Designing a minibinder against an amoebozoan dihydropteridine reductase

This site on dihydropteridine reductase, an enzyme from Amoebozoa, poses a mixed chemical problem. It is mostly loop, rich in glycine and proline, so much of what it offers is exposed backbone. A binder has to supply hydrogen-bond partners for that backbone while covering aromatic and methionine side chains and accommodating nearby aspartates.

The target sequence: MSKNVLVFGGSGSLGSAIVNLFKTKGWNTISVDFRDNTNATQSVSITSSNESEVKRVLSVLGSTKVDSIICAAGGWVGGSIVADDYFQSVQKMLDFNLSSAVATAFLAGKLLNTGGVVVLTGAKSATVPTAGMIGYGISKAATHHLIKSLAETPELSGSSSLGILPVTLDTPSNRQYMPGPYDDWTPLEEVADKLFQWSNDSATRPTNGSLVVVETKKNVTTYSTI

The starting minibinder, 94 residues long: MSFVEELRRFLESEVRNRSEDFKRRFRKKLDEFLDEVDKHLKKGGSIDNDKEFIKIYKKFFEKVYEELEDEGLDVYLAFFYFMSFVNDWIKRNR

A model of the two together, with the target as the first chain:
Amino acid sequence: MSKNVLVFGGSGSLGSAIVNLFKTKGWNTISVDFRDNTNATQSVSITSSNESEVKRVLSVLGSTKVDSIICAAGGWVGGSIVADDYFQSVQKMLDFNLSSAVATAFLAGKLLNTGGVVVLTGAKSATVPTAGMIGYGISKAATHHLIKSLAETPELSGSSSLGILPVTLDTPSNRQYMPGPYDDWTPLEEVADKLFQWSNDSATRPTNGSLVVVETKKNVTTYSTI
Amino acid sequence: MSFVEELRRFLESEVRNRSEDFKRRFRKKLDEFLDEVDKHLKKGGSIDNDKEFIKIYKKFFEKVYEELEDEGLDVYLAFFYFMSFVNDWIKRNR
Repeated sequence: MSKNVLVFGGSGSLGSAIVNLFKTKGWNTISVDFRDNTNATQSVSITSSNESEVKRVLSVLGSTKVDSIICAAGGWVGGSIVADDYFQSVQKMLDFNLSSAVATAFLAGKLLNTGGVVVLTGAKSATVPTAGMIGYGISKAATHHLIKSLAETPELSGSSSLGILPVTLDTPSNRQYMPGPYDDWTPLEEVADKLFQWSNDSATRPTNGSLVVVETKKNVTTYSTI
Repeated sequence: MSFVEELRRFLESEVRNRSEDFKRRFRKKLDEFLDEVDKHLKKGGSIDNDKEFIKIYKKFFEKVYEELEDEGLDVYLAFFYFMSFVNDWIKRNR
């Protein structure tokens, strides 16, 4: 019996790496994103992470259940409380980072098989104050809280809720704009492999509700529960 | 006030609470960086998604990381605050 993974944000850099890895491992892959991922077993395009679009995803999937559900969606814009675009940057971060996580949590409650795992993407930087990127920090800190709350959610009893908190992922966009050193950036395939381990074998999972920081130094990636 | 002058003020403010030795070492790198930015702008270059400007600031932040990381500098956070400053300047000065 094939196992199923749903990747919210499955067409992004991290999301497509996850879809690709799970496919090579023989899982059925469901991508939910603004664009189709033609490499996935099934792709559902949405226009936003709002209630009507998320409920449409459920309708499209019918009776399908999943063994892992992962939110790889997100983005970054900066801005302090004195920035001219402060309200816009905060709203943008809530929409990209938090609404996608909230949508994924809702889908987990409907679709996740007992014994499965829901994984949301946080950020190591949001574990401390972020005065220069208020919206980003708020959205990611709220995601961390949601991960912990899902661990105590009765509808997910028997399943795990986990957070992956990167420092810096090695993506084409980050390569274009961000300074090195690049051997301190985490390969997307490292994260995808960790998420596969957690999805495929519950014995590999940290404690339910854990927030796991992913940090790379000199090409050595470590995973630390905080 | 010019972009270069405001950028200097911003970056100096980011390190204002560091030791005098740190600020001196940082200022040496800052002077080189701002000279390169000034030359780029005088040639008609842009700060808005411009490939040469990106190369210039990458070199600055990589040099700062290499030479000052042991002083507890979070270069990732510093870079994002820098990008926020640049984006805000562009909006204010169109």

All structures and binding changes here come from computer prediction, and none has been measured in the lab.

In the starting model, the binder's helix 3 follows the target from Arg175 to Asp184, while helix 4 reaches target Trp76, Gly79, Gly132, Met178, Asp84 and Asp85. Each candidate is made from, and compared with, the best design so far, called the template. Mutations always refer to the binder.

K58W + Y81H is predicted to bind far worse. In the template, binder Lys58 hydrogen-bonds to the backbone of target Arg175 and Gln176 and lies along Tyr177, Met178 and Pro179. Binder Tyr81 bonds to the target's Ala131 backbone. A rigid indole probably cannot imitate lysine's flexible reach, but the candidate has no reliable placement, and either mutation could be responsible.

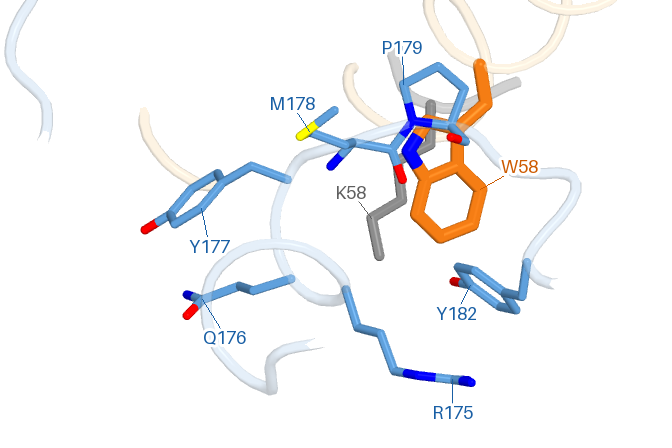
K58W beside target Arg175 to Pro179, with the old side chain in gray, the new one in orange and target residues in blue. The close-ups each come from a single predicted structure, whose polar contacts are dashed; the discussion ignores those that don't recur across predictions.

With K58H + S84H + D88S, computed binding drops sharply, and again the model cannot place the binder with confidence. Besides Lys58, this replaces binder Ser84 and Asp88, which bond to the backbone of target Gly79 and Asp84, respectively. Histidine may be too short at 58 or too bulky at 84.

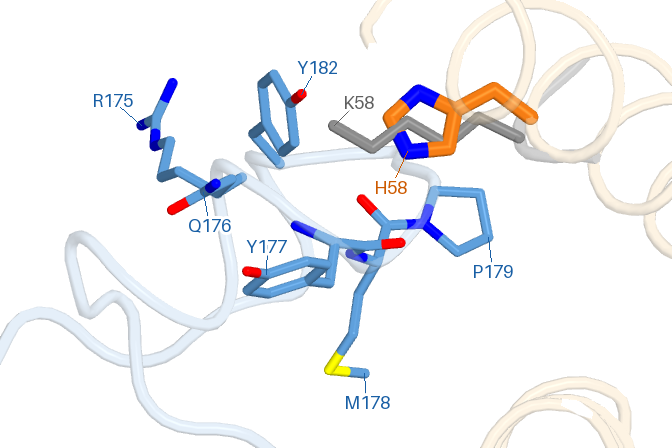
K58H near target Arg175, Gln176 and Pro179.

E62F + Y65F + Y81W comes out far behind in the prediction. Binder Glu62 bonds to the target's Gly180 backbone and binder Tyr65 to target Asp184, and phenylalanine can do neither. Position 81 also grows beside the target's Gly132 loop. Lost polar anchoring is a plausible cause, though no dependable complex is available to inspect.

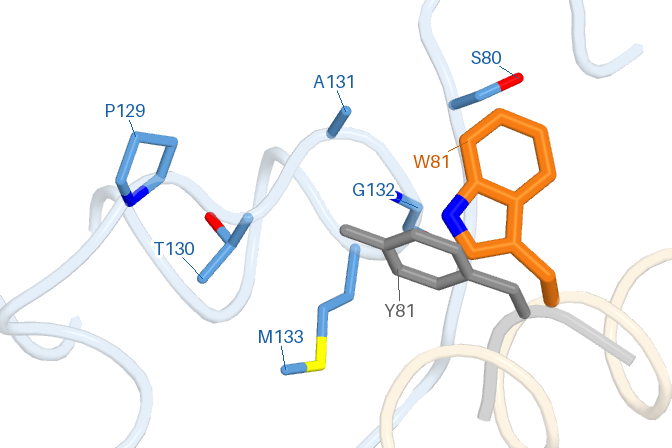
Y81W beside target residues Pro129 to Met133.

F80L + Y81D + D88N is predicted to impair binding. Binder Leu80 keeps the contact with target Trp76 but trades Met178 for Met133. Asp81 loses the bond to target Ala131 and only grazes Gly132. Asn88 keeps its backbone bond while removing a negative charge near target Asp84, and binder Glu69 gains a salt bridge to target Lys217. Placing a carboxylate at 81 may outweigh these gains.

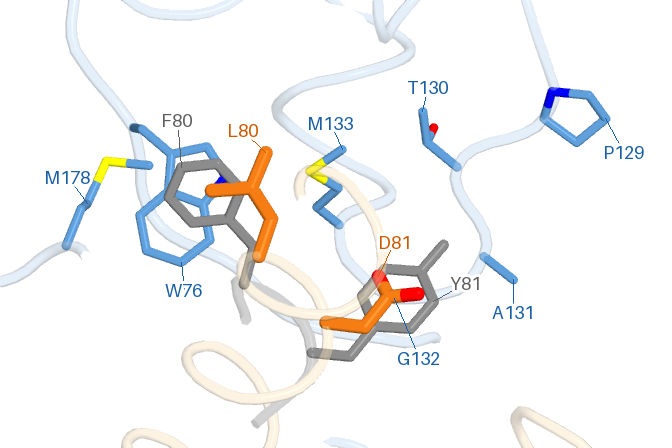
F80L and Y81D with target Trp76, Gly132, Met133 and Met178.

F61Q + F80Y is predicted to destabilize the complex severely, leaving its arrangement uncertain. Binder Phe61 rests on target Pro179, and Phe80 on target Trp76 and Met178. Both mutations bring polar groups into nonpolar contacts, where they would probably give up water without finding a replacement partner.

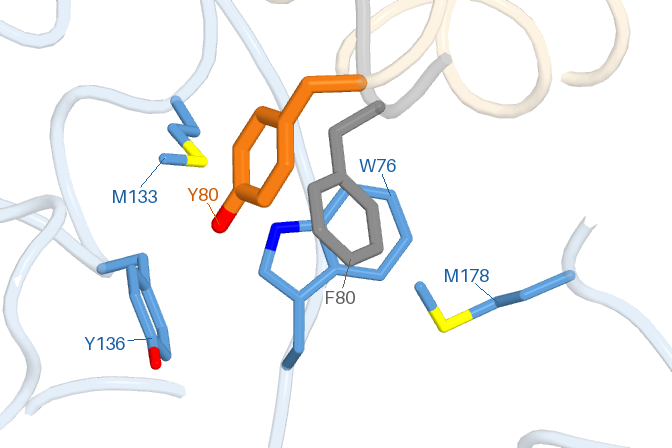
F80Y laid onto the earlier design's pose, near target Trp76, Met133 and Met178.

K63R + L68F + D88R leaves computed binding about the same. Positions 63 and 68, in helix 3, have no lasting target contact before or after. Arg88 lies against target Ala83, losing both the backbone bond to Asp84 and the repulsion from its charge. Smaller contacts shift elsewhere, but a positive charge beside the target's aspartates brings no evident net gain.

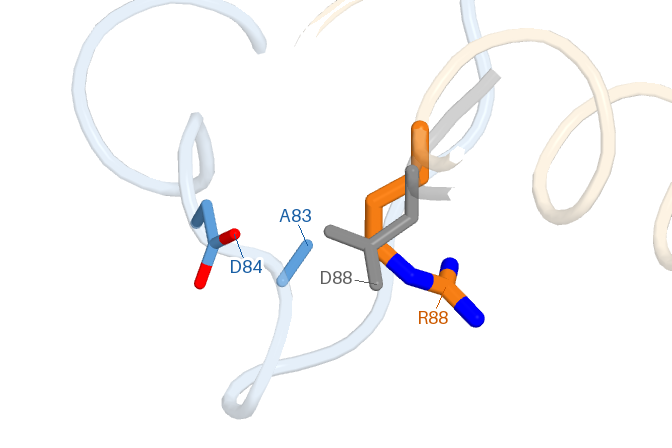
D88R next to target Ala83 and Asp84.

L68M + F80L is predicted to improve binding, and it becomes the template. Binder residue 68 still makes no sustained contact with the target. Leu80 again touches target Trp76 and Met133, where phenylalanine touched Trp76 and Met178. Leucine may fit this nonpolar patch better, although Met68 could contribute indirectly. The earlier setback with F80L therefore probably came from its companion mutations.

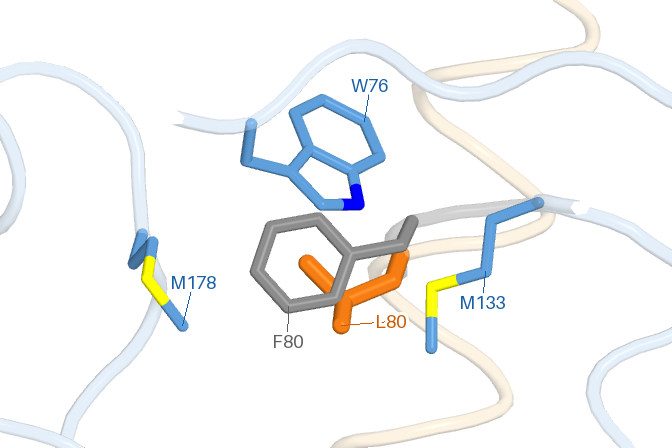
F80L among target Trp76, Met133 and Met178.

For S84T + D88Y, computed binding goes down steeply. In the current template, binder Ser84 bonds to the backbone of target Gly79 and Gly132. Threonine stays against Gly78 but loses those bonds, perhaps because its methyl group misdirects the hydroxyl. Tyr88 covers target Ala83 and Asp84 without aspartate's backbone bond, and binder Arg92 loses touch with target Asp84. Added bulk seems a poor substitute for hydrogen bonds here.

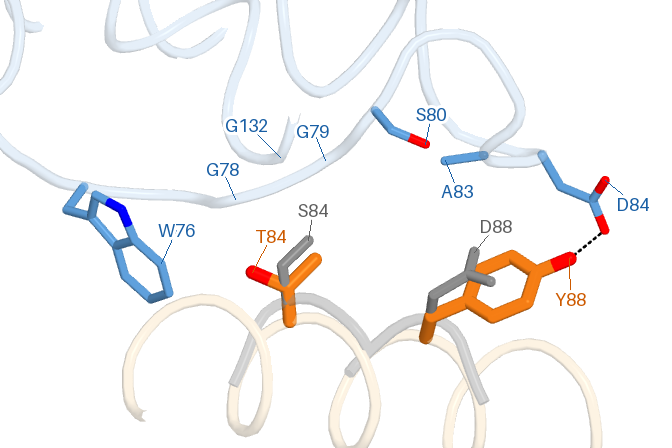
S84T and D88Y near target Gly78, Gly79, Ala83, Asp84 and Gly132.

F79M + L80P falls far behind in the prediction and yields no trustworthy complex. Binder Phe79 normally sits against target Met178 and Pro179, next to the Leu80 patch. Methionine gives up that flat ring, and proline, which lacks a backbone NH, may distort helix 4 just where it meets the target.

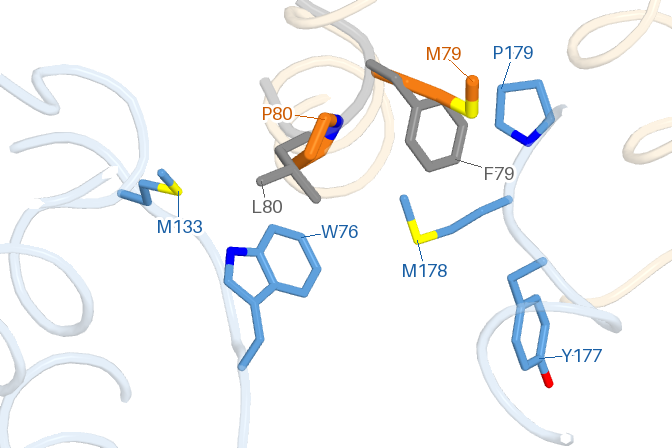
F79M and L80P laid onto the earlier design's pose, near target Trp76, Met133, Met178 and Pro179.

N49D + L80F makes little difference to predicted binding, so the template stays. Asp49, in a binder loop, keeps asparagine's hydrogen bond to target Tyr177 and adds close contact with that residue. Phe80 returns from target Met133 to Met178, while binder Tyr76 exchanges target Val167 and Thr168 for a bond to Trp185. The mutations could be individually neutral or could offset each other.

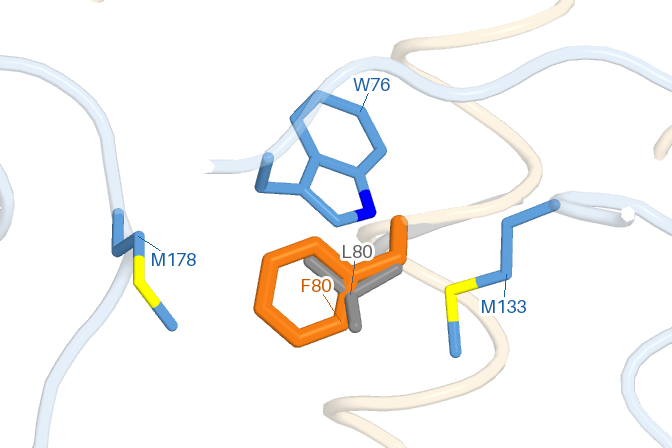
L80F with target Trp76, Met133 and Met178.

Y57W + E69I + D88L is predicted to bind worse. Binder Trp57 preserves the bond to target Tyr177's backbone and adds contact there. However, Ile69 removes the template's salt bridge to target Lys217, and Leu88 touches target Ala83 without bonding to Asp84. The extra nonpolar contact apparently does not repay these polar losses.

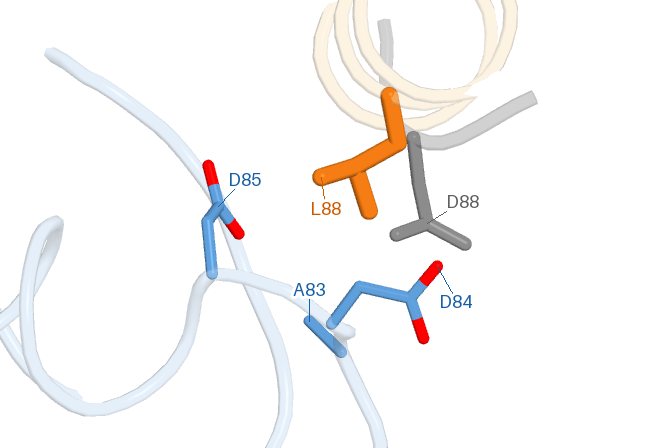
D88L beside target Ala83, Asp84 and Asp85.

K58M + Y76F sends computed binding far down, with no convincing placement. Methionine resembles lysine in shape but lacks the amine that bonds to the backbone of target Arg175 and Gln176. Phe76, in helix 4, lacks the hydroxyl available to bond with target Val167. The shapes change little, which points toward lost hydrogen bonding without saying at which position.

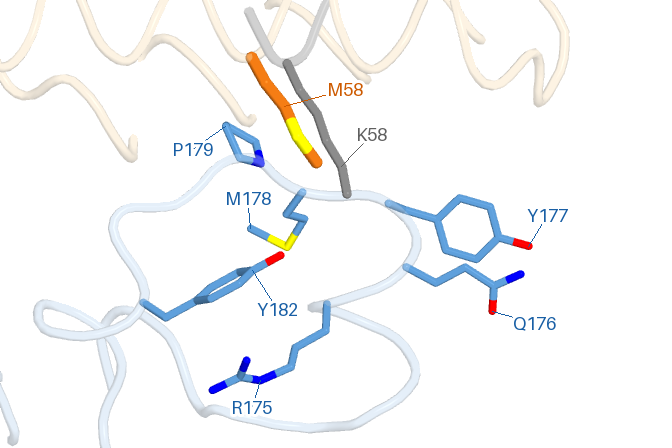
K58M alongside target Arg175 to Pro179.

N49I + E62H + Y65I is predicted to impair binding greatly. Ile49 loses its bond to target Tyr177 and hardly reaches it. His62 no longer holds on to target Pro179 and Gly180. Ile65 contacts target Pro179 and Pro181 but forfeits tyrosine's bonds to Asp184 and Lys217. Binder Lys58 also slips off Pro179, suggesting that these polar groups together keep helix 3 aligned.

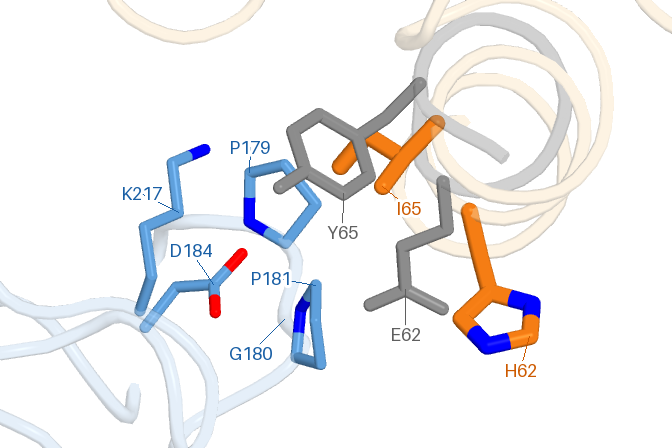
Y65I and E62H near target Pro179, Gly180, Pro181, Asp184 and Lys217.

Y76V + Y81N + D88E comes out ahead in the prediction, and all three mutations enter the template. Val76 and Asn81 surrender the tyrosines' backbone bonds and only brush the target, around Val167 and Gly132, respectively. Glu88 stays against target Ala83 but now bonds to the side chain and backbone of Ser80 instead of to Asp84.

Glutamate's extra length may let it reach a better partner while moving its charge away from target Asp85, though the credit cannot be divided. Neither tyrosine is indispensable in this setting, which shifts suspicion for the K58M + Y76F result toward Lys58.

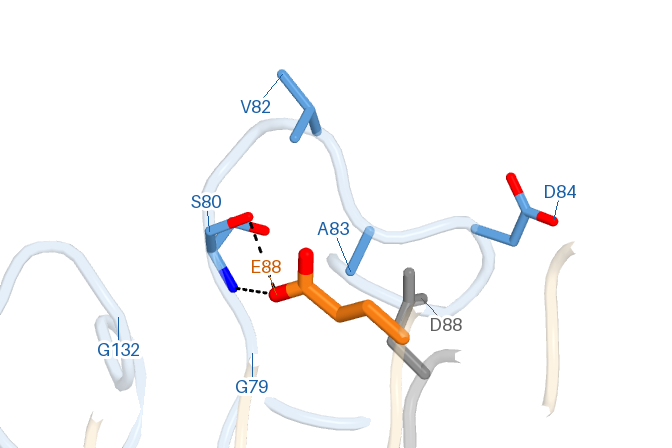
D88E near target Ser80, Ala83 and Asp84.

K58I + L77W is predicted to destabilize the complex badly, and the model settles on no firm arrangement. Isoleucine cannot make Lys58's bonds to the target backbone. Binder Leu77 only skims target Val128, Pro129 and Met133, so tryptophan could crowd that loop. As in every Lys58 replacement so far, an accompanying change clouds the cause.

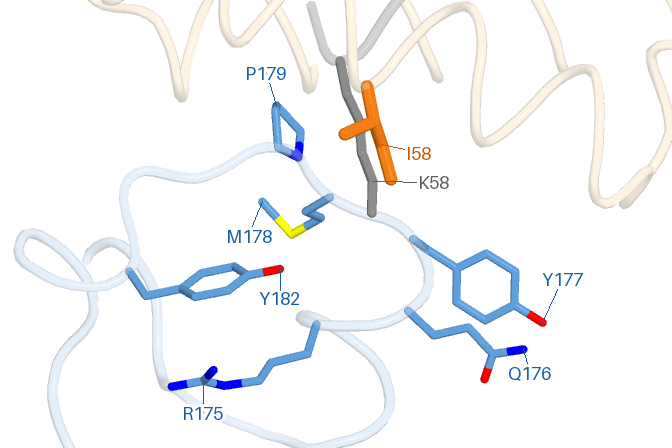
K58I facing target Arg175, Gln176 and Tyr177.

With N49D + D70E, computed binding goes up, and both mutations are kept. Asp49 again bonds to target Tyr177 and sits closer against it, and a carboxylate is a good acceptor for a tyrosine hydroxyl. Position 70, in helix 3, has no persistent target contact either way, so the contacts explain no role for it. Binder Glu69 also approaches the like-charged target Asp184, without preventing the predicted gain.

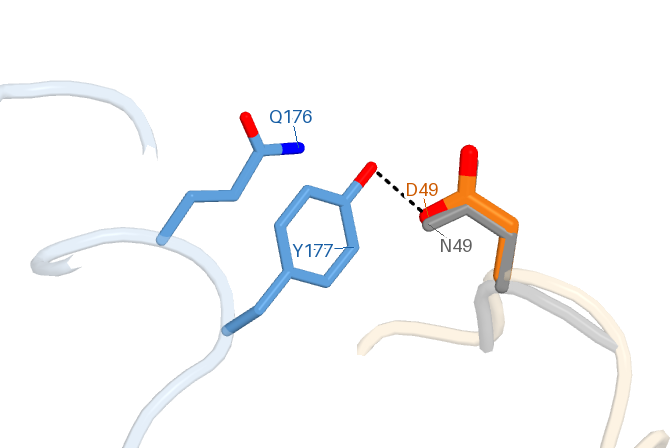
N49D beside target Gln176 and Tyr177.

That candidate is the best overall, predicted to bind far better than the start and with a confidently modelled interface. It carries N49D + L68M + D70E + Y76V + F80L + Y81N + D88E.

The final sequence: MSFVEELRRFLESEVRNRSEDFKRRFRKKLDEFLDEVDKHLKKGGSIDDDKEFIKIYKKFFEKVYEEMEEEGLDVVLAFLNFMSFVNEWIKRNR

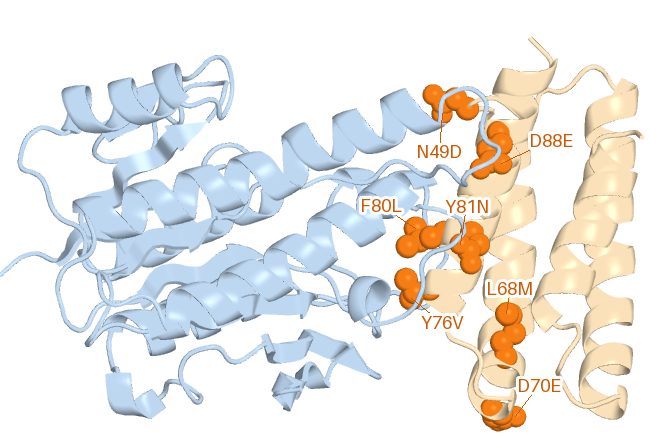
The whole final complex, with the target in pale blue, the binder in pale orange and side chains that differ from the start as orange spheres.

The predictions favor a binder that pairs nonpolar cover with well-placed polar groups. Along the target's Arg175 to Pro181 stretch, they favor the binder's Lys58 and Glu62 for backbone bonds, Phe61 and Phe79 against Pro179, and Asp49, Ile54 and Tyr57 around Tyr177. Binder Tyr65 bonds to target Asp184 and Lys217, and binder Glu69 pairs with that lysine.

On helix 4, they favor a nonpolar residue such as Leu80 against target Trp76 and Met133, small Ser84 for the target's glycine backbones, Glu88 reaching target Ser80, and Lys91 pairing with target Asp85. Binder positions 76 and 81 can be smaller than tyrosine.

Since mutations always came in groups, these preferences are inferences. The predictions argue against replacing Lys58, stripping the polar groups from binder positions 62, 65 and 69, enlarging Ser84, making 61 and 80 polar, or putting proline into helix 4.